# Nanobody substitutions against a Streptomyces DUF3846 protein

The target is a DUF3846 domain-containing protein from Streptomyces, possibly a single domain of it. The site combines a helical surface rich in leucine (L71, L74, L109, L112) with a strand and loop stretch from L45 to V49, the polar D104 and N105, and the N-terminus.

Target sequence: MPAAAFALILHPDASFRVIEWPRTGNTLSILYREIDCTSITVVDLSPEVSMWLDDEGILKNSPVNFPALQLYALTAPVHQTYHGTTVFTGGPDARGDTKGLTLDNCQALLKLVGIDVPTIPDPRTN

Starting nanobody: QVQLVESGGGLVQPGRSLRLSCAASGYTLSDSMIAWYRQAPGKQRELVASIFLNDGTYYADSVKGRFTISRDNGKNTVYLQMNSLKPEDTAVYYCNVVGTNYWGQGTQVTVSS

A model of the two together, with the target as the first chain:
């Protein structure tokens, strides 16, 4: 079975990165680093996929993340915009810890917003 | 315990149709994003179609217009209707709850004259 050990970072300019997502430890510090913010919020696309972003992105005039907005629009009617860098993870596990995604999950999310990469580089090999 | 079971595969001639089913137990599919993948021998697994919470759908270019994904929440089942089948559709088809490692064992589809 593919490992659910990753997170997908999606930027407003449609660039992306796939990073390691540890099973345990302080994943919140990863989110603060990657999103570059002091107040974080989460938006659930489903019970199994969470989108993390700057809670103050609108106040800071951070750019709209249209790829992230496009992913949200596939799940529900859009009623607000989402700004800045976004990080996609799995949902909570039984202990309340945030699960990672597989590389297949990351590729699927990218394809849904029109980013067609034939192979997602495994970040552990670079 | 979560279990996904794919069914409906088989051997068919080109141009024919099949309907695949992905039935879940121990898990409610109605609130999830569900995807069908396929994997042919010697190839990487590829995304074929997805269905989302509010009826949004996605199709790979290679199947668009021929395949239709649907959901029957009363049966806790997601379907893939595959029309106008081609030999290049030959693969093992898997369903997955997007964001999880929940996969079925797969169902073989073989399109051959």

Every structure here is predicted, and each outcome is computed from those structures rather than measured. Numbering is sequential along each chain, and residues belong to the nanobody unless marked as the target's.

At the start, Y27 and S32 in CDR1 hydrogen-bond to target E48, CDR2 lies against target L74, T75 and L112, and CDR3 reaches target E48 and P2. Framework R45 forms a salt bridge with target D104. Each mutant is made from, and compared with, the best design so far, called the incumbent.

1. L53F+G99D ranks far worse, with no reliable pose. L53 in CDR2 only grazes target L45, S46 and T75, while G99 in CDR3 lies close to target E48, V49 and N105. An aspartate there may be crowded or repelled by the glutamate, though the phenylalanine could also be responsible.

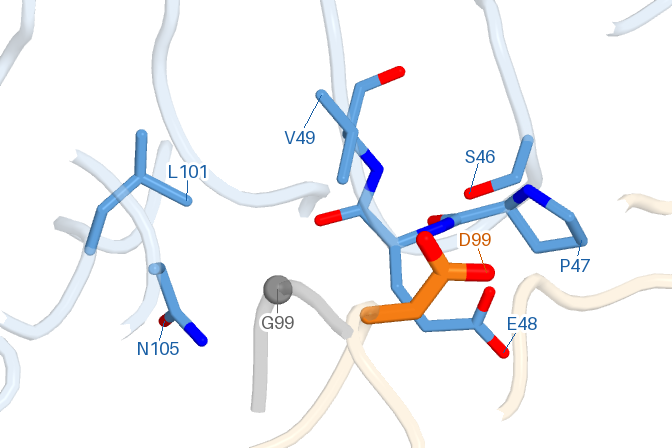
G99D laid onto the earlier pose near target E48, V49 and N105, with the old side chain gray, the new one orange and target residues blue. Dashes in these pictures mark polar contacts in a single prediction; the description keeps to bonds found in a majority of the models.

2. M33Y+N54P is predicted to be harmless but no improvement. In CDR1, residue 33 moves from target S46 and V49 to target A108, L109 and L112, also hydrogen-bonding to the backbone of target A108. Proline loses the contact N54 makes with target T75, while CDR3 gains contacts with target N105. Gains and losses may cancel, and the starting design stays.

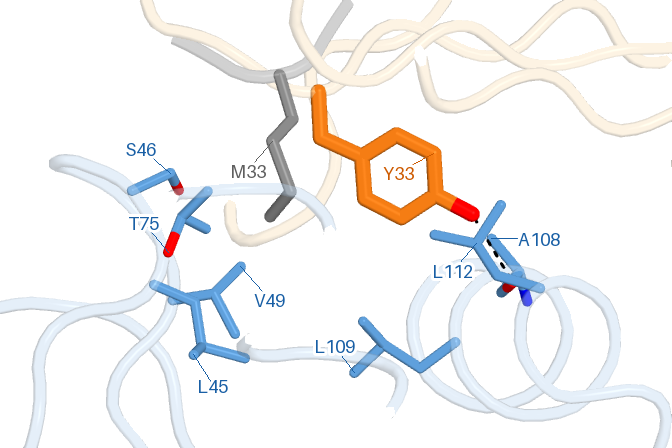
M33Y among target S46, V49, A108, L109 and L112.

3. V97Y+N101I ranks far worse and cannot be placed with confidence. In the incumbent's CDR3, V97 packs against target E48 and N101 hydrogen-bonds to the backbone of target P2. Isoleucine has no polar side chain to offer and tyrosine adds bulk, so either could be at fault.

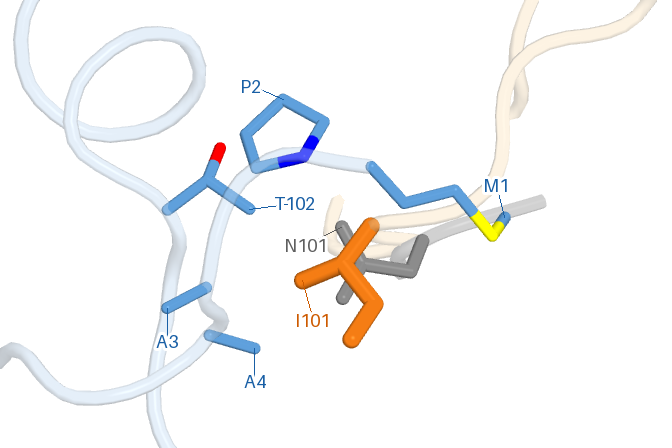
N101I laid onto the earlier pose beside target M1, P2 and T102.

4. Y27P+N54Q ranks far better and becomes the incumbent. Y27 gives up its hydrogen bond and packing with target E48, residue 54 leaves target T75, and neither new residue holds a steady contact. Elsewhere, M33 trades target V49 for target L112, F52 reaches target L45, and Y37 packs against target D104. The benefit therefore seems indirect, perhaps a reseating of the loops, and cannot be assigned to either substitution.

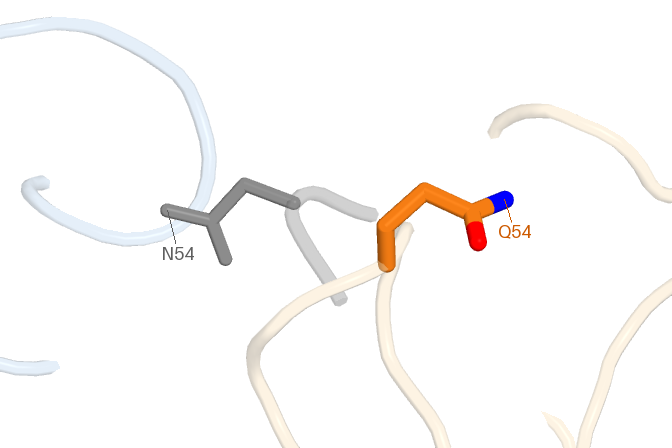
N54Q, with the old binder laid onto the new pose and no target residue close enough to draw.

5. L53I is predicted to be harmful. Leucine packs against target T75, whereas isoleucine only brushes target L74 and T75. F52 also loses target L112, and N96 loses its hydrogen bond to target N105. Branching next to the backbone probably fits less well here, despite the unchanged side-chain size.

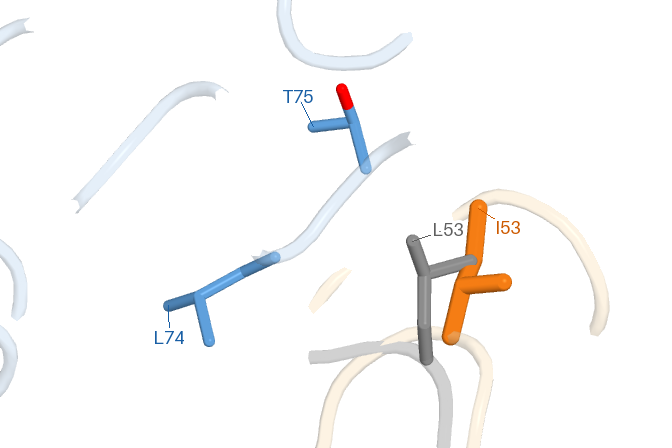
L53I beside target L74 and T75.

6. Y58H+N101D ranks far worse. In CDR2, histidine exchanges the tyrosine's packing on target K111 for packing and a hydrogen bond to the backbone of target L112. D101 loses the asparagine's bond to target P2 and its packing on target M1 and T102. Unlike an amide, a carboxylate cannot donate to a backbone carbonyl, which may explain that loss.

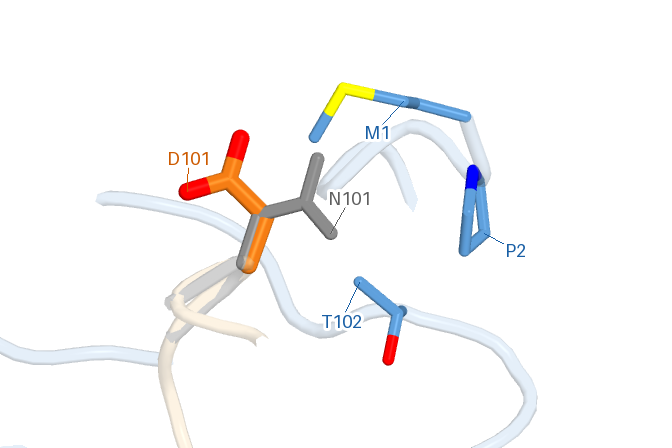
N101D near target M1, P2 and T102.

7. S32G+N101D also ranks far worse. Glycine removes the hydrogen bond to target E48, and D101 again slips from the target's N-terminus. V98 loses target A108 and L109, and the backbone bond to target N105 shifts from T100 to G99. Suspicion falls on the recurring N101D, although it is never tested alone.

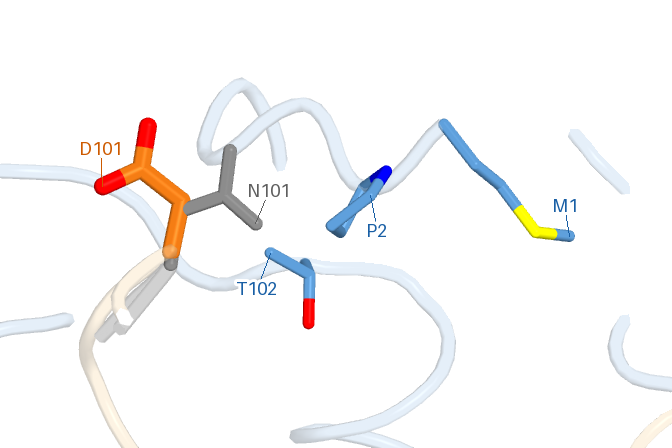
N101D with target M1, P2 and T102, in the mutant that also carries S32G.

8. N96L+G99Y is predicted to be very harmful. The nanobody adopts a different pose, in which L96 packs on target L112 instead of hydrogen-bonding to target N105. Y99 settles among target L45, V49, L71, L109 and L112 and bonds to the backbone of target L71. These extensive new contacts apparently do not make up for abandoning the earlier arrangement.

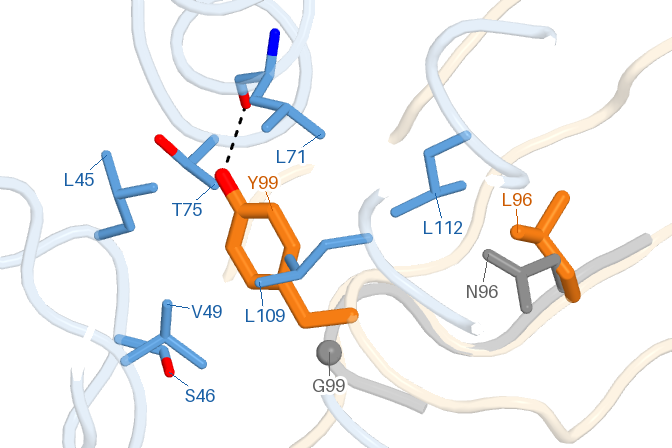
G99Y and N96L near target L45, V49, L71 and L112, with the old binder laid onto the new pose.

9. M33F+F52A ranks better and is carried forward. M33 packs on target L109 and L112, whereas F33 spans target L45, S46, L71, T75 and L112. It takes over much of the surface covered by F52, whose replacement touches only target L74. Q54 now packs on target L74 and hydrogen-bonds to the backbone of target L74 and T75. The substitutions plausibly cooperate, with one ring filling the hydrophobic patch and the alanine letting CDR2 approach.

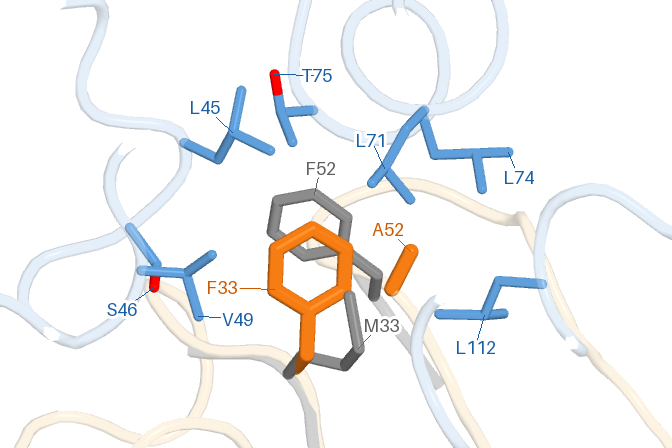
M33F and F52A among target L45, L71, L74, T75 and L112.

10. F33L+S50W ranks far worse, and the model finds no dependable docking. Leucine removes the ring from the hydrophobic patch, while tryptophan replaces a small CDR2 serine that scarcely reaches target L112. Lost packing, crowding or both could account for the result.

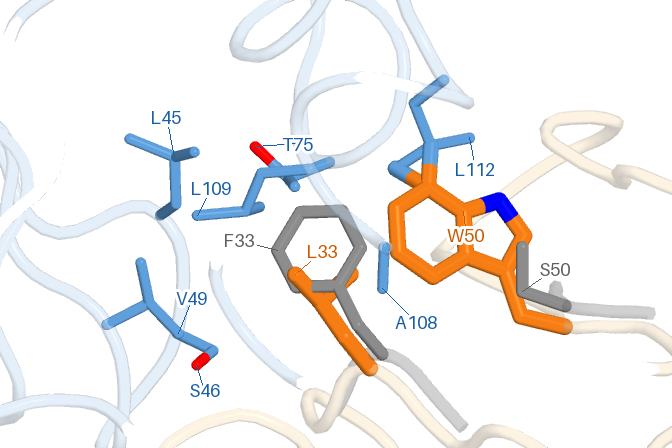
F33L and S50W near target L45, T75, L109 and L112.

11. T57Y+G99Q is predicted to be strongly harmful, leaving the pose uncertain. T57 in CDR2 has only a marginal contact with target L112, and G99 skims target E48, V49 and N105. Such light contact need not mean spare room, as the glycine may be what allows CDR3 to lie close.

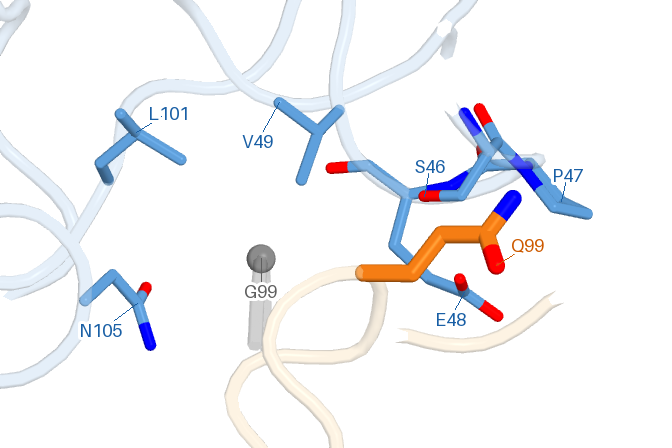
G99Q laid onto the earlier pose near target E48, V49 and N105.

12. S50F+L53Y ranks far worse, again without a credible pose. Aromatic rings replace the serine near target L112 and the leucine packed on target T75. CDR2 may lack room for them, though their effects cannot be separated.

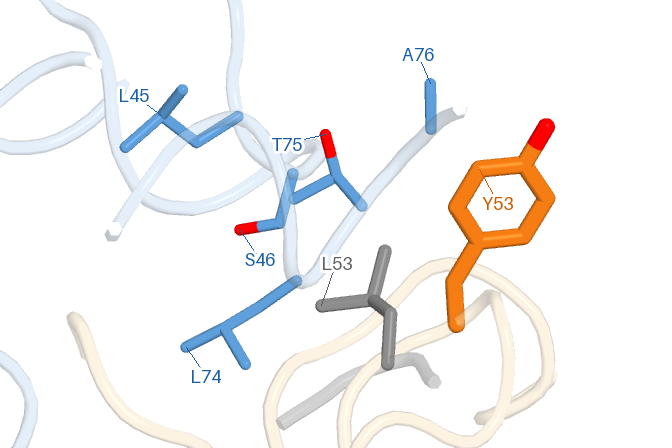
L53Y near target L45, S46, L74 and T75.

13. S50T+A52L ranks worse. T50 now packs on target L112, L52 keeps the alanine's contact with target L74, and F33 and N101 add target L109 and M1, respectively. The contacts do not explain the decline, although slight crowding around F33 is possible.

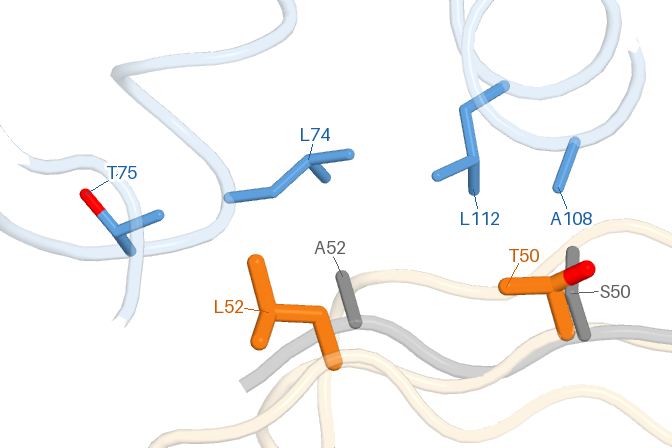
A52L and S50T beside target L74, A108 and L112.

14. S32A is predicted to be harmful. Without the hydroxyl, the hydrogen bond to target E48 disappears and the alanine merely grazes target S46. V97 also loses its packing on target E48. This single substitution suggests that the serine holds the glutamate where CDR3 can meet it.

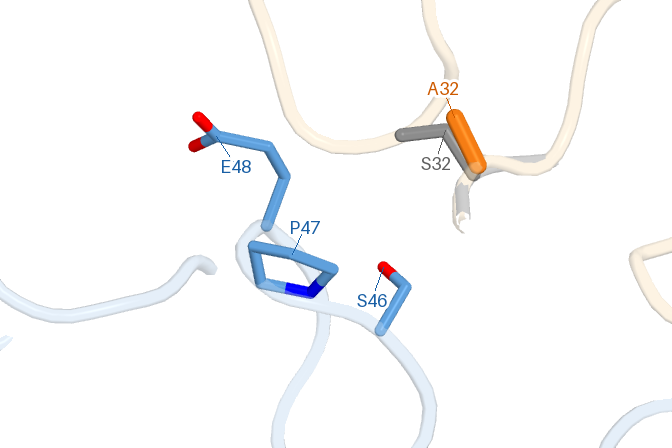
S32A near target S46, P47 and E48.

15. G56T+Y102W ranks about the same, and the incumbent stays. In CDR2, T56 turns a glancing contact with target L74 into packing, and F33 reaches that residue too. In CDR3, W102 just brushes target E48, where tyrosine has no lasting contact. Both positions seem peripheral enough to accept larger side chains.

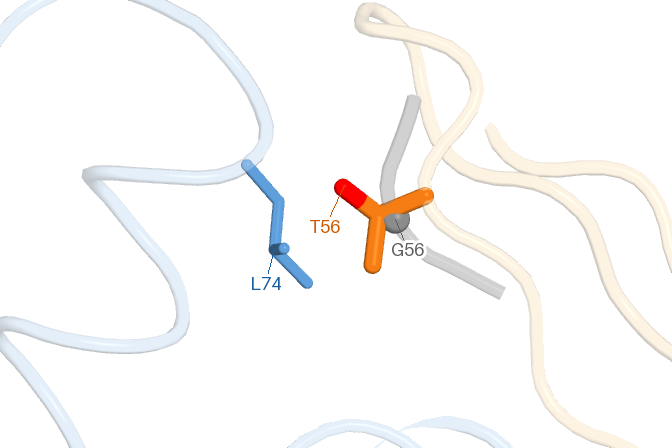
G56T beside target L74.

16. S32H+G99Y ranks far worse and yields no trustworthy complex. Histidine replaces the small hydroxyl bonded to target E48, and tyrosine adds bulk where glycine lies near target V49 and N105. Every mutant lacking G99 fares badly, but each carries a second substitution.

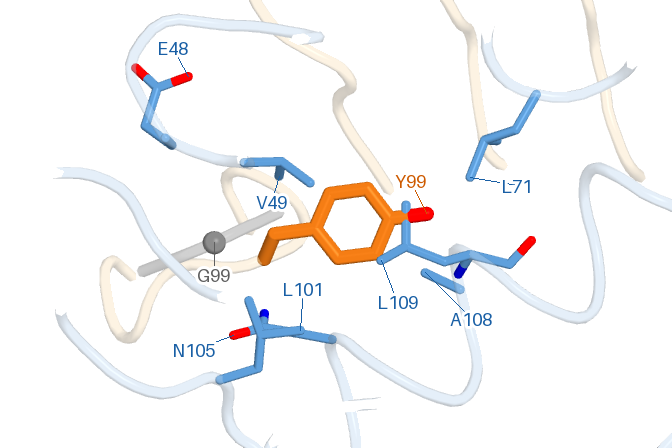
G99Y laid onto the earlier pose among target E48, V49, L71, N105 and L109.

17. Y58A+V98Y is predicted to be very harmful, with the pose unresolved. Alanine removes the ring that packs on target K111. Tyrosine may be too large for the place V98 occupies against target N105, A108 and L109. Either change could unseat the nanobody from this helix.

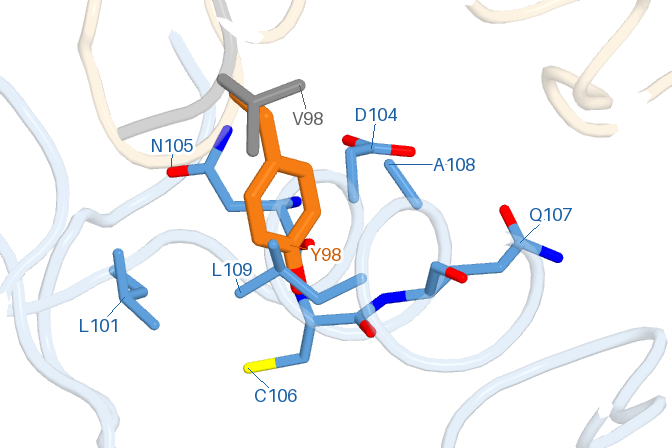
V98Y laid onto the earlier pose beside target N105, A108 and L109.

18. Q54N ranks better and becomes the incumbent. Asparagine keeps the packing and backbone-to-backbone bond with target L74, leaves target T75, and hydrogen-bonds to the backbone of target A73. The shorter amide probably suits the closer approach of CDR2. This restores the starting residue, showing that the glutamine is unnecessary in this setting.

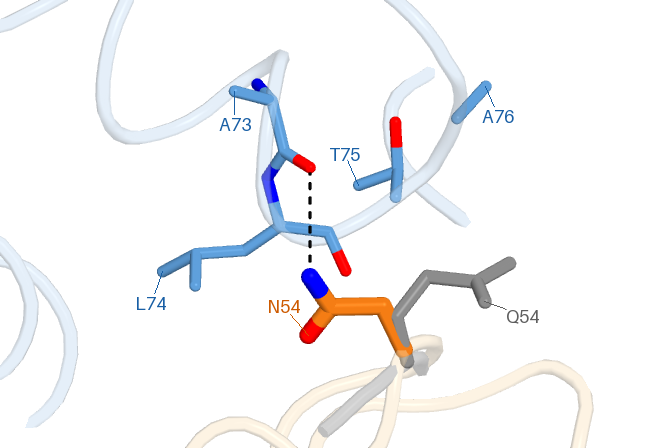
Q54N beside target A73, L74 and T75.

The best design overall is this last mutant, which carries Y27P+M33F+F52A. It ranks far better than the start and has a confidently predicted interface.

Final nanobody: QVQLVESGGGLVQPGRSLRLSCAASGPTLSDSFIAWYRQAPGKQRELVASIALNDGTYYADSVKGRFTISRDNGKNTVYLQMNSLKPEDTAVYYCNVVGTNYWGQGTQVTVSS

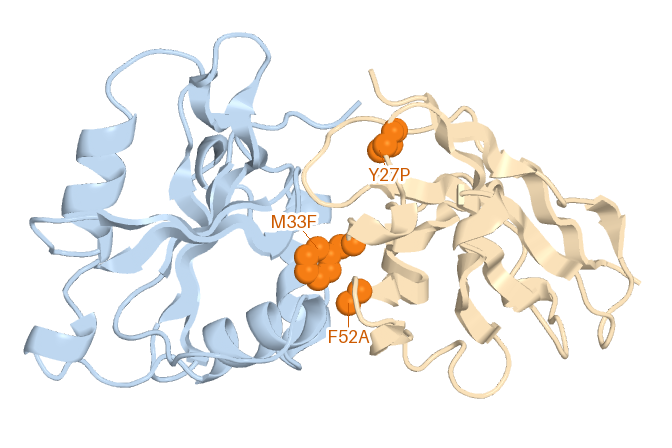
The final complex, with the target pale blue, the nanobody pale orange and side chains that differ from the start as orange spheres.

The predictions favor an aromatic ring at 33 on the patch formed by target L45, T75 and L112, paired with a small residue at 52. Beside it, they prefer leucine at 53 and asparagine at 54, which lie against target L74 and T75 and bond to the target backbone. Target E48 is best met by the hydroxyl of S32, while the contact from Y27 appears dispensable, with proline retained there.

The rest of the modelled interface rests on R45 and Y37 at target D104, N96 at target N105, compact V98 and L47 on the adjoining helix surface, Y58 at target K111, and the N101 amide at target P2. None of these is tested alone. On the evidence of paired substitutions, the predictions disfavor replacing G99, adding bulk at 50, aromatics at 53, and aspartate or isoleucine at 101. Added contacts alone do not earn a better rank, and the favored design keeps small residues where its loops lie closest to the target.